Predicted effects of nanobody mutations against a bacterial phosphohydrolase

Target, a bacterial phosphohydrolase (possibly one domain of it): MSWIQTYTGKAFYPLREEPGIIDIRDIAHALSLQCRFNGHCSDFYSVAQHSVHVSEVVPDAFALWGLLHDAAEAYLTDLPRPVKSHMPQFRDLEDRLLGLIMAQHQLSMPMPDEVRLADEQMLMTEARDLMEVPPMDWKIPVMPFDDMKIKPLSPKKAEQLFLQRYAELTA

Starting nanobody, which served as the first best design so far: EVQLVESGGGLVQAGGSLGLSCSASGLTSDDNPMGWYRQAPGKQREFVARILGDVPIRYADTVKGRFTISRDNAKNTVYLQMNSLKPEDTAVYYCSSIGSLGEIYWGQGTLVTVSS

Backbone model:
């Protein structure tokens, strides 16, 4: 089987150069049902909610990039970094699909430094609030946001928030 | 069928106040996201404010401290209280919501004119 069915009922072909229709409703729904930290956080915390938070802490010029920075995971899911680093074909697919998503929104690859920095700071904030004390230093050279406490949303609420944020940035 | 109906627009002098309301019907949940946008003549539509359950309310930087969004779930109505109005606030104001399947719904808009 060379295709997957999306939430809105479309055929999507991950390995093709033109994989199919990229619909924000499919992205929001799928990301809202994918848990951060491979599910090891204390409560369900979605990639969709994470994406909204990143969009809110970057400068406005980068907000849409921040919202969409993990959007390829709606079609490919995510793998832990130690595993993904040994799968260059998967990383190439991920980058290509992200590039298509960004081009559809008149955005350019690669990821802006502002988004990358915000994503790392958000990871540290999320880990502080949702993970046990780490057994060793994560070695990420940024501090969590002091003025934010992560309160996980249900999948449905995170999906709604993602779509609302998308509307804010593309209206 | 989803309908969003704005009301309360009009002419007001700079420094004045105006309250907008938006009645929603046909939404499948009373906690669907609700928001306000505006479009000034010759400009793109821009975000003003949104409200979604217990999620922190978000305002555009240009209106923070002057505008307040609120919601009466029993009436399925969202409000926008606009204080300290400026001529730059002159626009058609649109109510919006996101439906259960991710659809974006828009009202027809209500005109707010702020005279200097």
């Amino acid at each position: 089987m060379s295709w997957i069915q999306t939430y809105t009922g479309k055929a999507f072909y991950p390995l093709r150069e033109e994989p199919g229709i990229i619909d924000i409703r499919d992205i929001a729904h799928a990301l809202s049902l994918q848990c951060r930290f491979n599910g090891h956080c204390s409560d369900f915390y979605s990639v969709a909610q994470h994406s909204v938070h990143v969009s809110e802490v970057v400068p406005d010029a980068f907000a849409l990039w921040g919202l969409l920075h993990d959007a390829a995971e709606a079609y490919l899911t995510d793998l832990p970094r130690p595993v993904k680093s040994h799968m260059p074909q998967f990383r190439d697919l991920e980058d290509r699909l992200l590039g298509l998503i960004m081009a559809q929104h008149q955005l350019s690859m690669p990821m802006p430094d502002e988004v990358r920095l915000a994503d790392e700071q958000m990871l540290m904030t999320e880990a502080r609030d949702l993970m046990e004390v780490p057994p060793m230093d994560w070695k990420i050279p940024v501090m969590p946001f002091d003025d934010m406490k992560i309160k996980p949303l249900s999948p449905k609420k995170a999906e709604q928030l993602f779509l609302q944020r998308y509307a804010e940035l593309t209206a | 069928e989803v309908q969003l109906v704005e009301s309360g627009g009009g002419l007001v002098q700079a420094g004045g106040s105006l309250g907008l309301s938006c009645s929603a019907s046909g939404l499948t949940s009373d906690d669907n996201p609700m928001g306000w946008y505006r479009q000034a003549p010759g400009k793109q539509r821009e975000f003003v404010a949104r409200i979604l359950g217990d999620v922190p309310i978000r305002y555009a930087d240009t209106v923070k401290g002057r505008f307040t969004i609120s919601r009466d779930n029993a009436k399925n109505t969202v409000y926008l209280q606009m204080n300290s109005l400026k001529p730059e606030d002159t626009a058609v104001y649109y109510c919006s919501s996101i439906g259960s399947l991710g659809e974006i719904y828009w009202g027809q808009g209500t005109l707010v004119t702020v005279s200097s």

The structures and effects reported here were all computed, not measured: each effect came from comparing how favorably a structure prediction model rated the interface with and without the change.

1. It seems that P33->F, when placed in the best design so far, was strongly unfavorable to predicted binding, and it was not kept. Binder residue P33, in CDR1, had rested against target residues Q160 and Q164. In the model, F33 still touched Q164 and its backbone hydrogen-bonded to Q160, but binder residue R50 lost its salt bridges to target residues E56 and E168. The larger aromatic ring may have disturbed its neighbors, costing more than it gained.

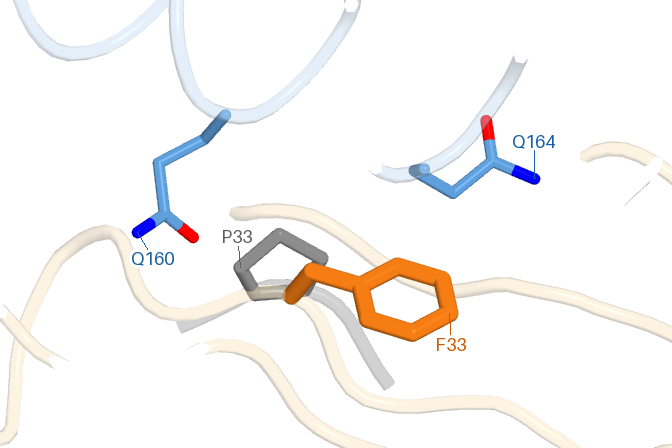
P33->F, with the old side chain in gray, the new one in orange and target residues Q160 and Q164 in blue. Dashes in these pictures mark polar contacts in a single prediction; the text counts only contacts that most of the models share.

2. R58->H appeared inconsequential for predicted binding, and the best design so far stayed as it was. R58, in CDR2, had formed a salt bridge with target E168 while sitting close to the like charge of target R165. H58 instead hydrogen-bonded through its side chain to the backbone of E56 and lay against E56 and R165, in a shifted binding pose. One polar interaction had replaced another, which may be why the balance held.

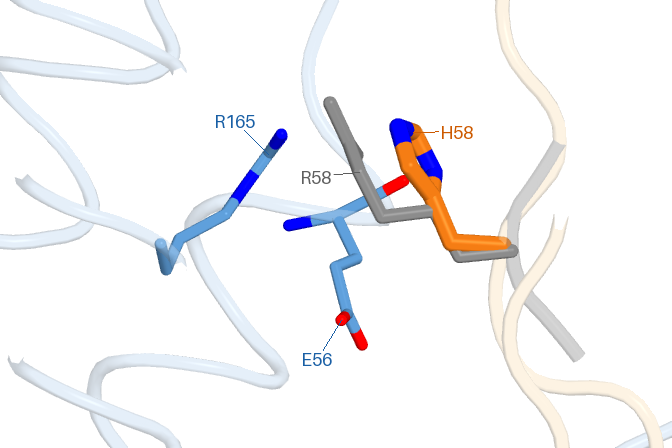
R58->H near target residues E56 and R165, with the old binder laid onto the new pose.

3. For I98->G, predicted binding to the target was far lower, so I98 was retained. This CDR3 residue had packed its branched, greasy side chain against target residues L163 and Q164. With glycine there, the model no longer settled on a reliable placement for the nanobody. Glycine has no side chain to fill that space, and the loss of nonpolar contact is a likely reason.

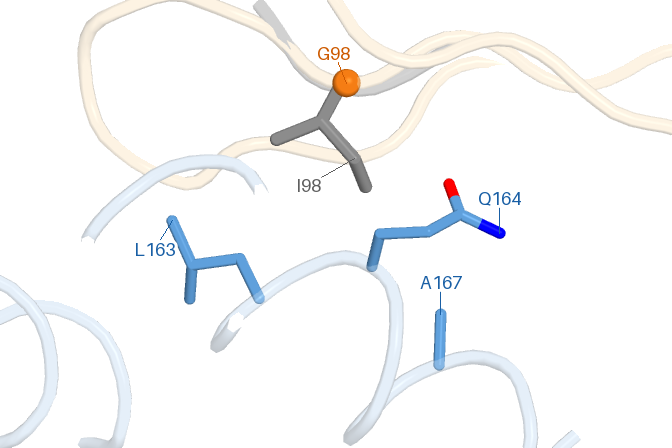
I98->G near target residues L163, Q164 and A167, with the variant laid onto the earlier design's pose.

4. D31->V, compared with the best design so far, was predicted to be much worse and was set aside. D31, in CDR1, had made only light contact with target residues K157 and Q160. The variant gave no dependable arrangement at the interface. Valine removed a negative charge from the vicinity of a lysine, which may have mattered more than the slight contact suggested.

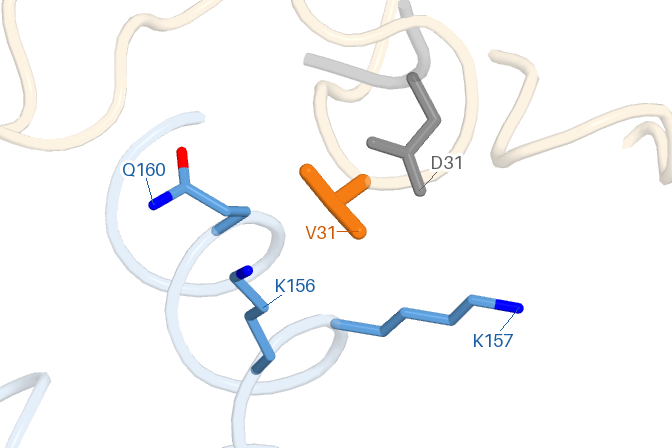
D31->V near target residues K156, K157 and Q160.

5. It seems that R50->K, when placed in the best design so far, was highly unfavorable to predicted binding; R50 remained. This CDR2 arginine had bridged two target acids, E56 and E168, and had also lain against Q164. The lysine variant was left without a trustworthy binding pose, even though the positive charge was conserved. Charge alone therefore seems not to have been enough; the larger, flatter end group of arginine may be better suited to serving several partners.

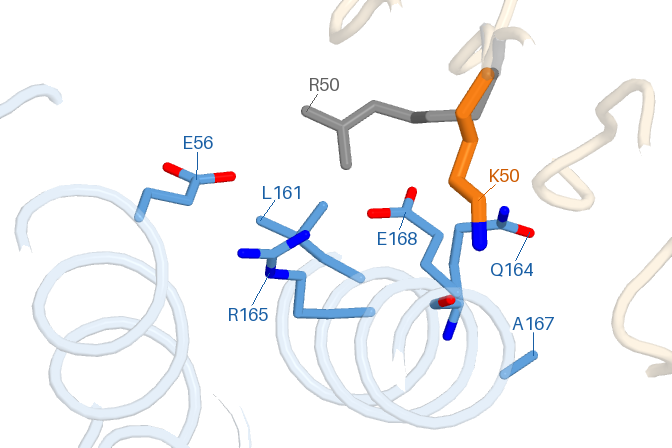
R50->K near target residues E56, L161, Q164, R165, A167 and E168, with the variant laid onto the earlier design's pose.

6. D31->Y appeared severely detrimental to predicted binding, and the variant was not carried forward. The aspartate had sat lightly beside target residues K157 and Q160. With tyrosine in CDR1, the model could not place the nanobody with any certainty. Like valine at this position, tyrosine lacks the negative charge that could complement K157, and its aromatic ring did not make up for that.

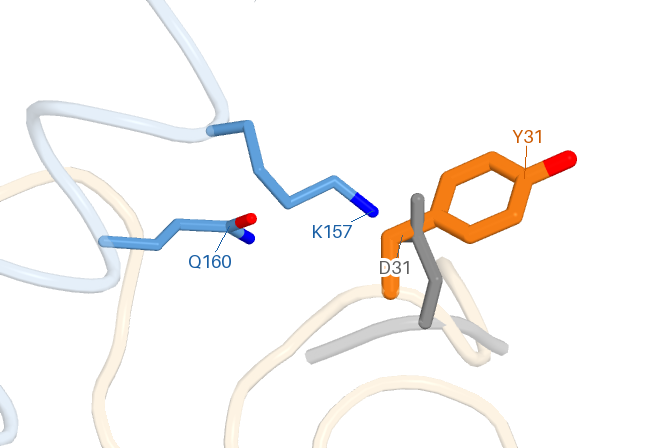
D31->Y near target residues K157 and Q160, with the variant laid onto the earlier design's pose.

7. For L52->D, predicted binding to the target was far lower, and L52 stayed in the best design so far. This CDR2 leucine had packed on target residues K157, Q160 and L161. Once it was aspartate, no firm interface was predicted. A short, charged side chain is poorly matched to a nonpolar partner such as L161, and the nearby lysine evidently did not rescue it.

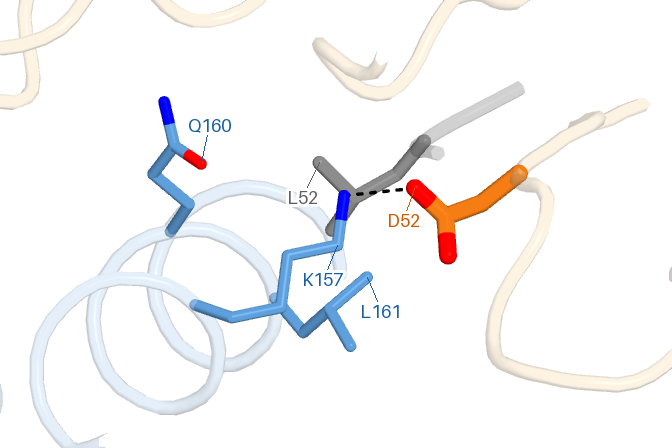
L52->D near target residues K157, Q160 and L161.

8. I98->V, compared with the best design so far, was predicted to be much worse, so the isoleucine was kept. V98 still touched the same two target residues, L163 and Q164. Elsewhere, binder R50 gained contact with target L161, while binder L52 lost contact with Q160. Valine is slightly smaller than isoleucine and may have filled the space less well, but these modest shifts do not fully explain so large a drop.

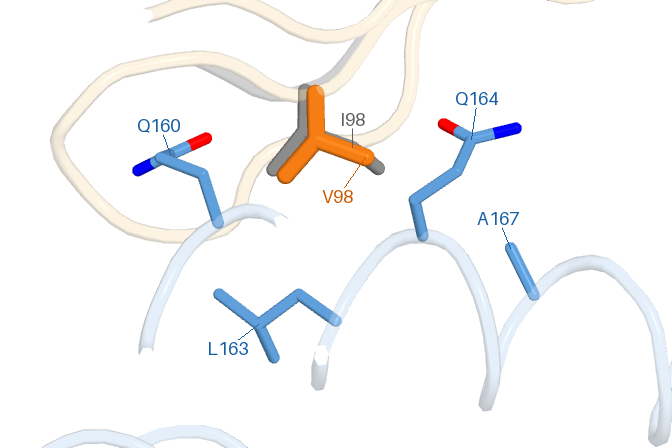
I98->V near target residues Q160, L163, Q164 and A167.

9. It seems that R50->L, when placed in the best design so far, was strongly unfavorable to predicted binding, and it was rejected. R50 had supplied the salt bridges to target residues E56 and E168, along with contact to Q164. The leucine variant had no well-defined pose in the model. An uncharged side chain cannot pair with those two acids, which is the probable reason for the loss.

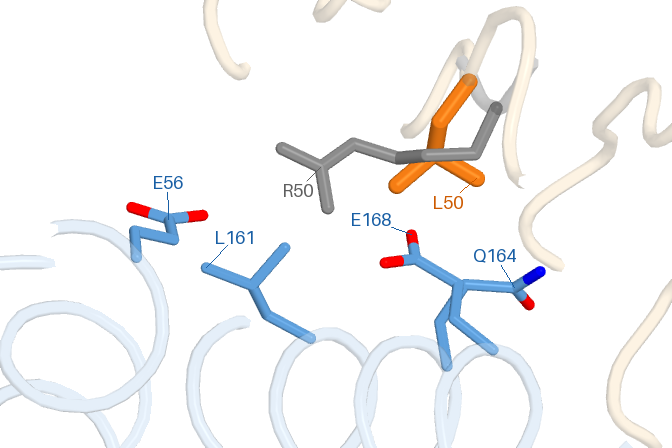
R50->L near target residues E56, L161, Q164 and E168.

10. The combined mutation V55->L/I98->V/L101->I/G102->S appeared severely detrimental to predicted binding, and none of it was adopted. V55, in CDR2, had packed on target residues L153, K157 and L161, and I98 on L163 and Q164. The other two CDR3 residues had made only passing contact: L101 with Y7 and R25, G102 with R25 and L163. The model lost its grip on the whole arrangement. I98->V had been harmful by itself, but the shares of the other three mutations cannot be separated.

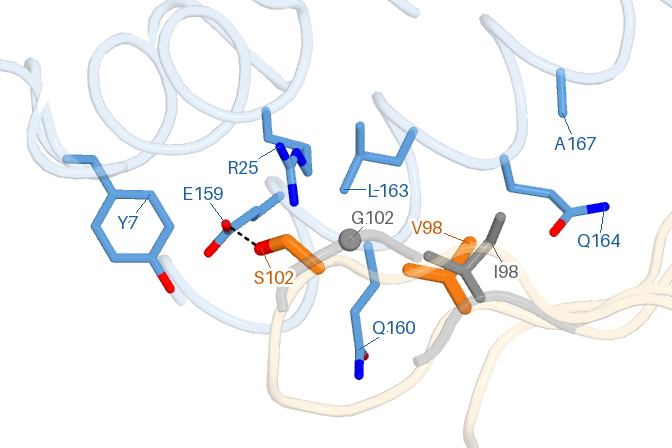
I98->V and G102->S near target residues Y7, R25, E159, Q160, L163, Q164 and A167.

11. For N32->D, predicted binding to the target was lower, and N32 was retained. This CDR1 residue had only grazed target Q160, and the aspartate did the same. The mutation added a negative charge, but the contacts gave no clear account of why that should have hurt.

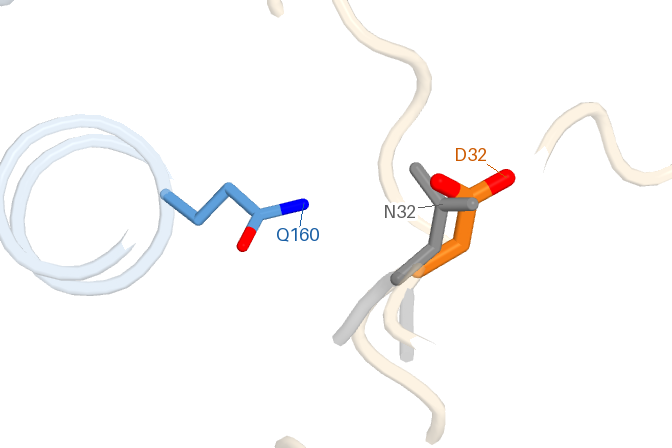
N32->D near target residue Q160.

12. R58->Q, compared with the best design so far, was predicted to be worse and was dropped. The arginine's salt bridge with target E168 disappeared, and Q58 made only slight contact with L161. Among the neighboring binder residues, R50 exchanged contact with Q164 for contact with L161, V55 lost L161, R45 gained contact with A171, and the backbone of F47 hydrogen-bonded to E168. Glutamine carries no charge and, unlike histidine at this position, found no polar partner of its own, a plausible reason for the decline.

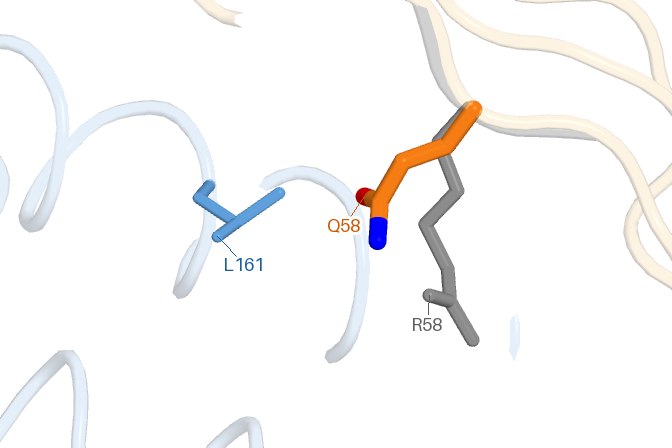
R58->Q near target residue L161, with the old binder laid onto the new pose.

13. It seems that I98->L, when placed in the best design so far, was favorable to predicted binding, and the variant became the new best design so far. L98 packed on the same target residues as I98 had, L163 and Q164, while binder R58 gained contact with target R165. Leucine is as large and as nonpolar as isoleucine but differently branched, so it may simply have fitted a little better; the contacts themselves barely distinguish the two.

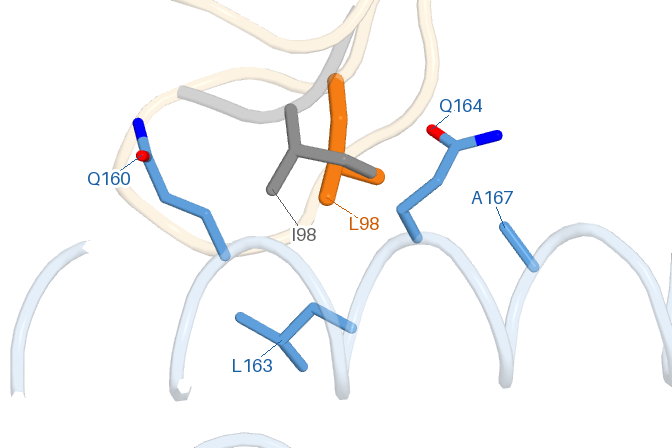
I98->L near target residues Q160, L163, Q164 and A167.

14. L52->F appeared beneficial to predicted binding, and it was added to the best design so far, alongside L98. F52 kept all three of the leucine's partners on the target, K157, Q160 and L161. Nearby, binder D54 formed a salt bridge with K157, whereas binder V55 lost contact with that lysine. The broader aromatic surface probably covered this patch more fully than leucine did.

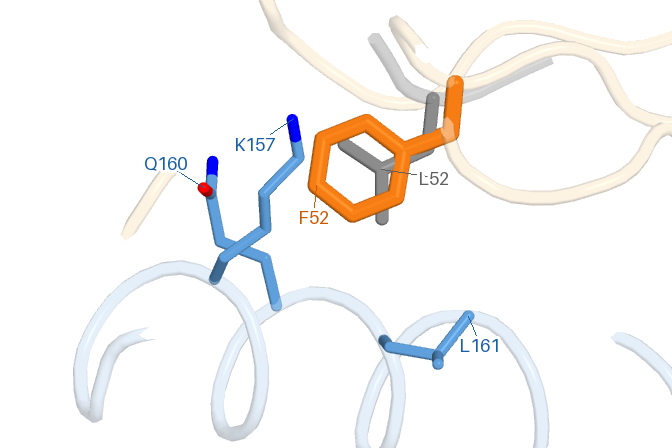
L52->F near target residues K157, Q160 and L161.

15. For F52->D, predicted binding to the target was far lower, and F52 was kept. The phenylalanine's packing on K157, Q160 and L161 gave way to a model with no credible pose. This matched the earlier result for aspartate in place of leucine: a small, charged group seems unable to replace a nonpolar one here.

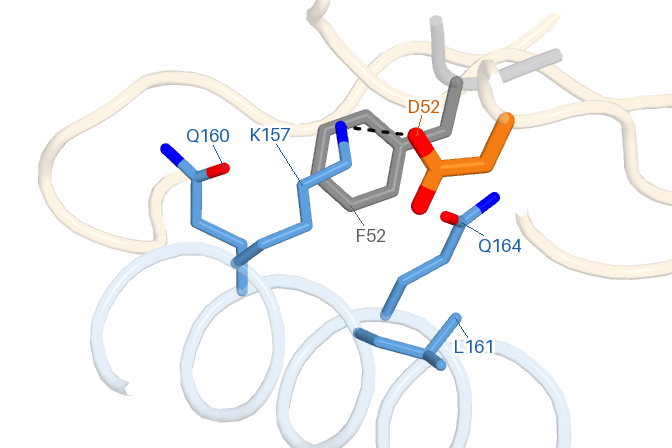
F52->D near target residues K157, Q160, L161 and Q164.

16. L98->I/S100->D/L101->G/I104->L, compared with the best design so far, was predicted to be better, and all four CDR3 mutations were carried forward. I98 kept the leucine's packing on target residues Q160, L163 and Q164 and added a backbone hydrogen bond to Q160. S100 had made no lasting contact, whereas the backbone of D100 hydrogen-bonded to K156. The light touch at position 101 moved from R25 to Y7, and L104 packed on A167 as I104 had. Binder Y37 also gained contact with A167, and the backbone of G99 hydrogen-bonded to Q160. The extra backbone hydrogen bonds may have helped, but the four mutations were not tested apart, so none can be credited alone.

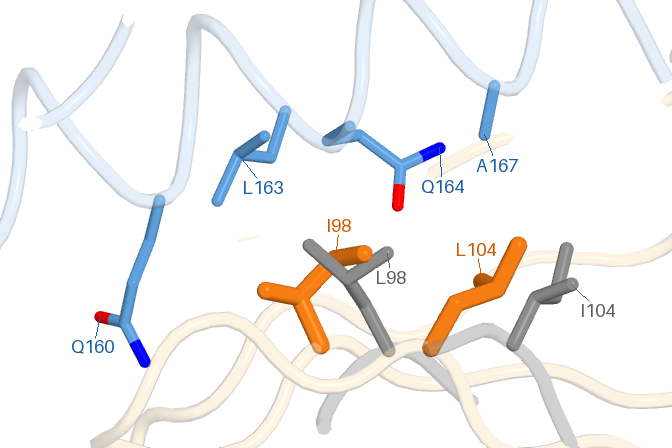
L98->I and I104->L near target residues Q160, L163, Q164 and A167.

This last variant was the best design overall, and its predicted binding was far better than that of the starting nanobody. It differed from the start by L52->F, S100->D, L101->G and I104->L, position 98 having returned to isoleucine.

Final nanobody: EVQLVESGGGLVQAGGSLGLSCSASGLTSDDNPMGWYRQAPGKQREFVARIFGDVPIRYADTVKGRFTISRDNAKNTVYLQMNSLKPEDTAVYYCSSIGDGGELYWGQGTLVTVSS

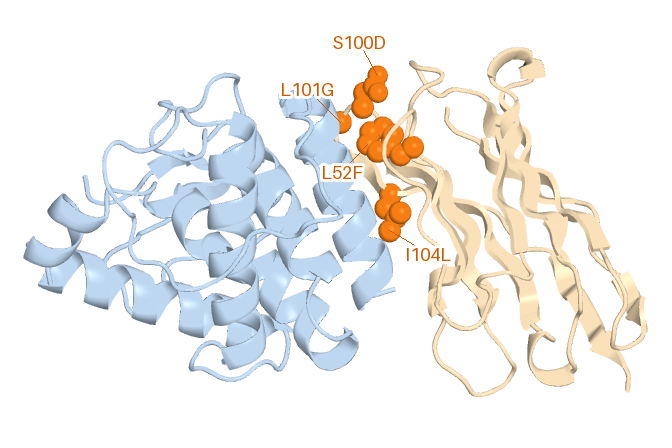
The whole final complex, with the target in pale blue, the binder in pale orange and the side chains that differ from the start as orange spheres.

What this target wants from a binder

The predictions favored a nonpolar core flanked by well-placed charges. At position 52, a large nonpolar side chain suited target residues K157, Q160 and L161: phenylalanine outdid leucine, and aspartate failed in place of either. Position 98 needed a full-sized nonpolar side chain against L163 and Q164. Isoleucine and leucine both served, with the preference between them depending on the rest of the design, while valine and glycine were much worse.

Arginine was strongly preferred at position 50, facing the acids E56 and E168; neither lysine nor leucine replaced it. Aspartate was preferred at position 31, where it formed a salt bridge with K157 in the final model. At position 58, arginine and histidine were about equal, and glutamine was worse, so a side chain able to hold a polar contact near E56 or E168 seems useful. Proline at 33 and asparagine at 32 were each better than the single alternative tried, phenylalanine and aspartate respectively.

In CDR3, the combination of I98, D100, G101 and L104 was favorable as a set, perhaps through backbone hydrogen bonds to K156 and Q160, but its parts remain unresolved. The changes to avoid, on these predictions, are a charge in the nonpolar patch at 52, a shortened side chain at 98, and the loss of arginine at 50 or of aspartate at 31.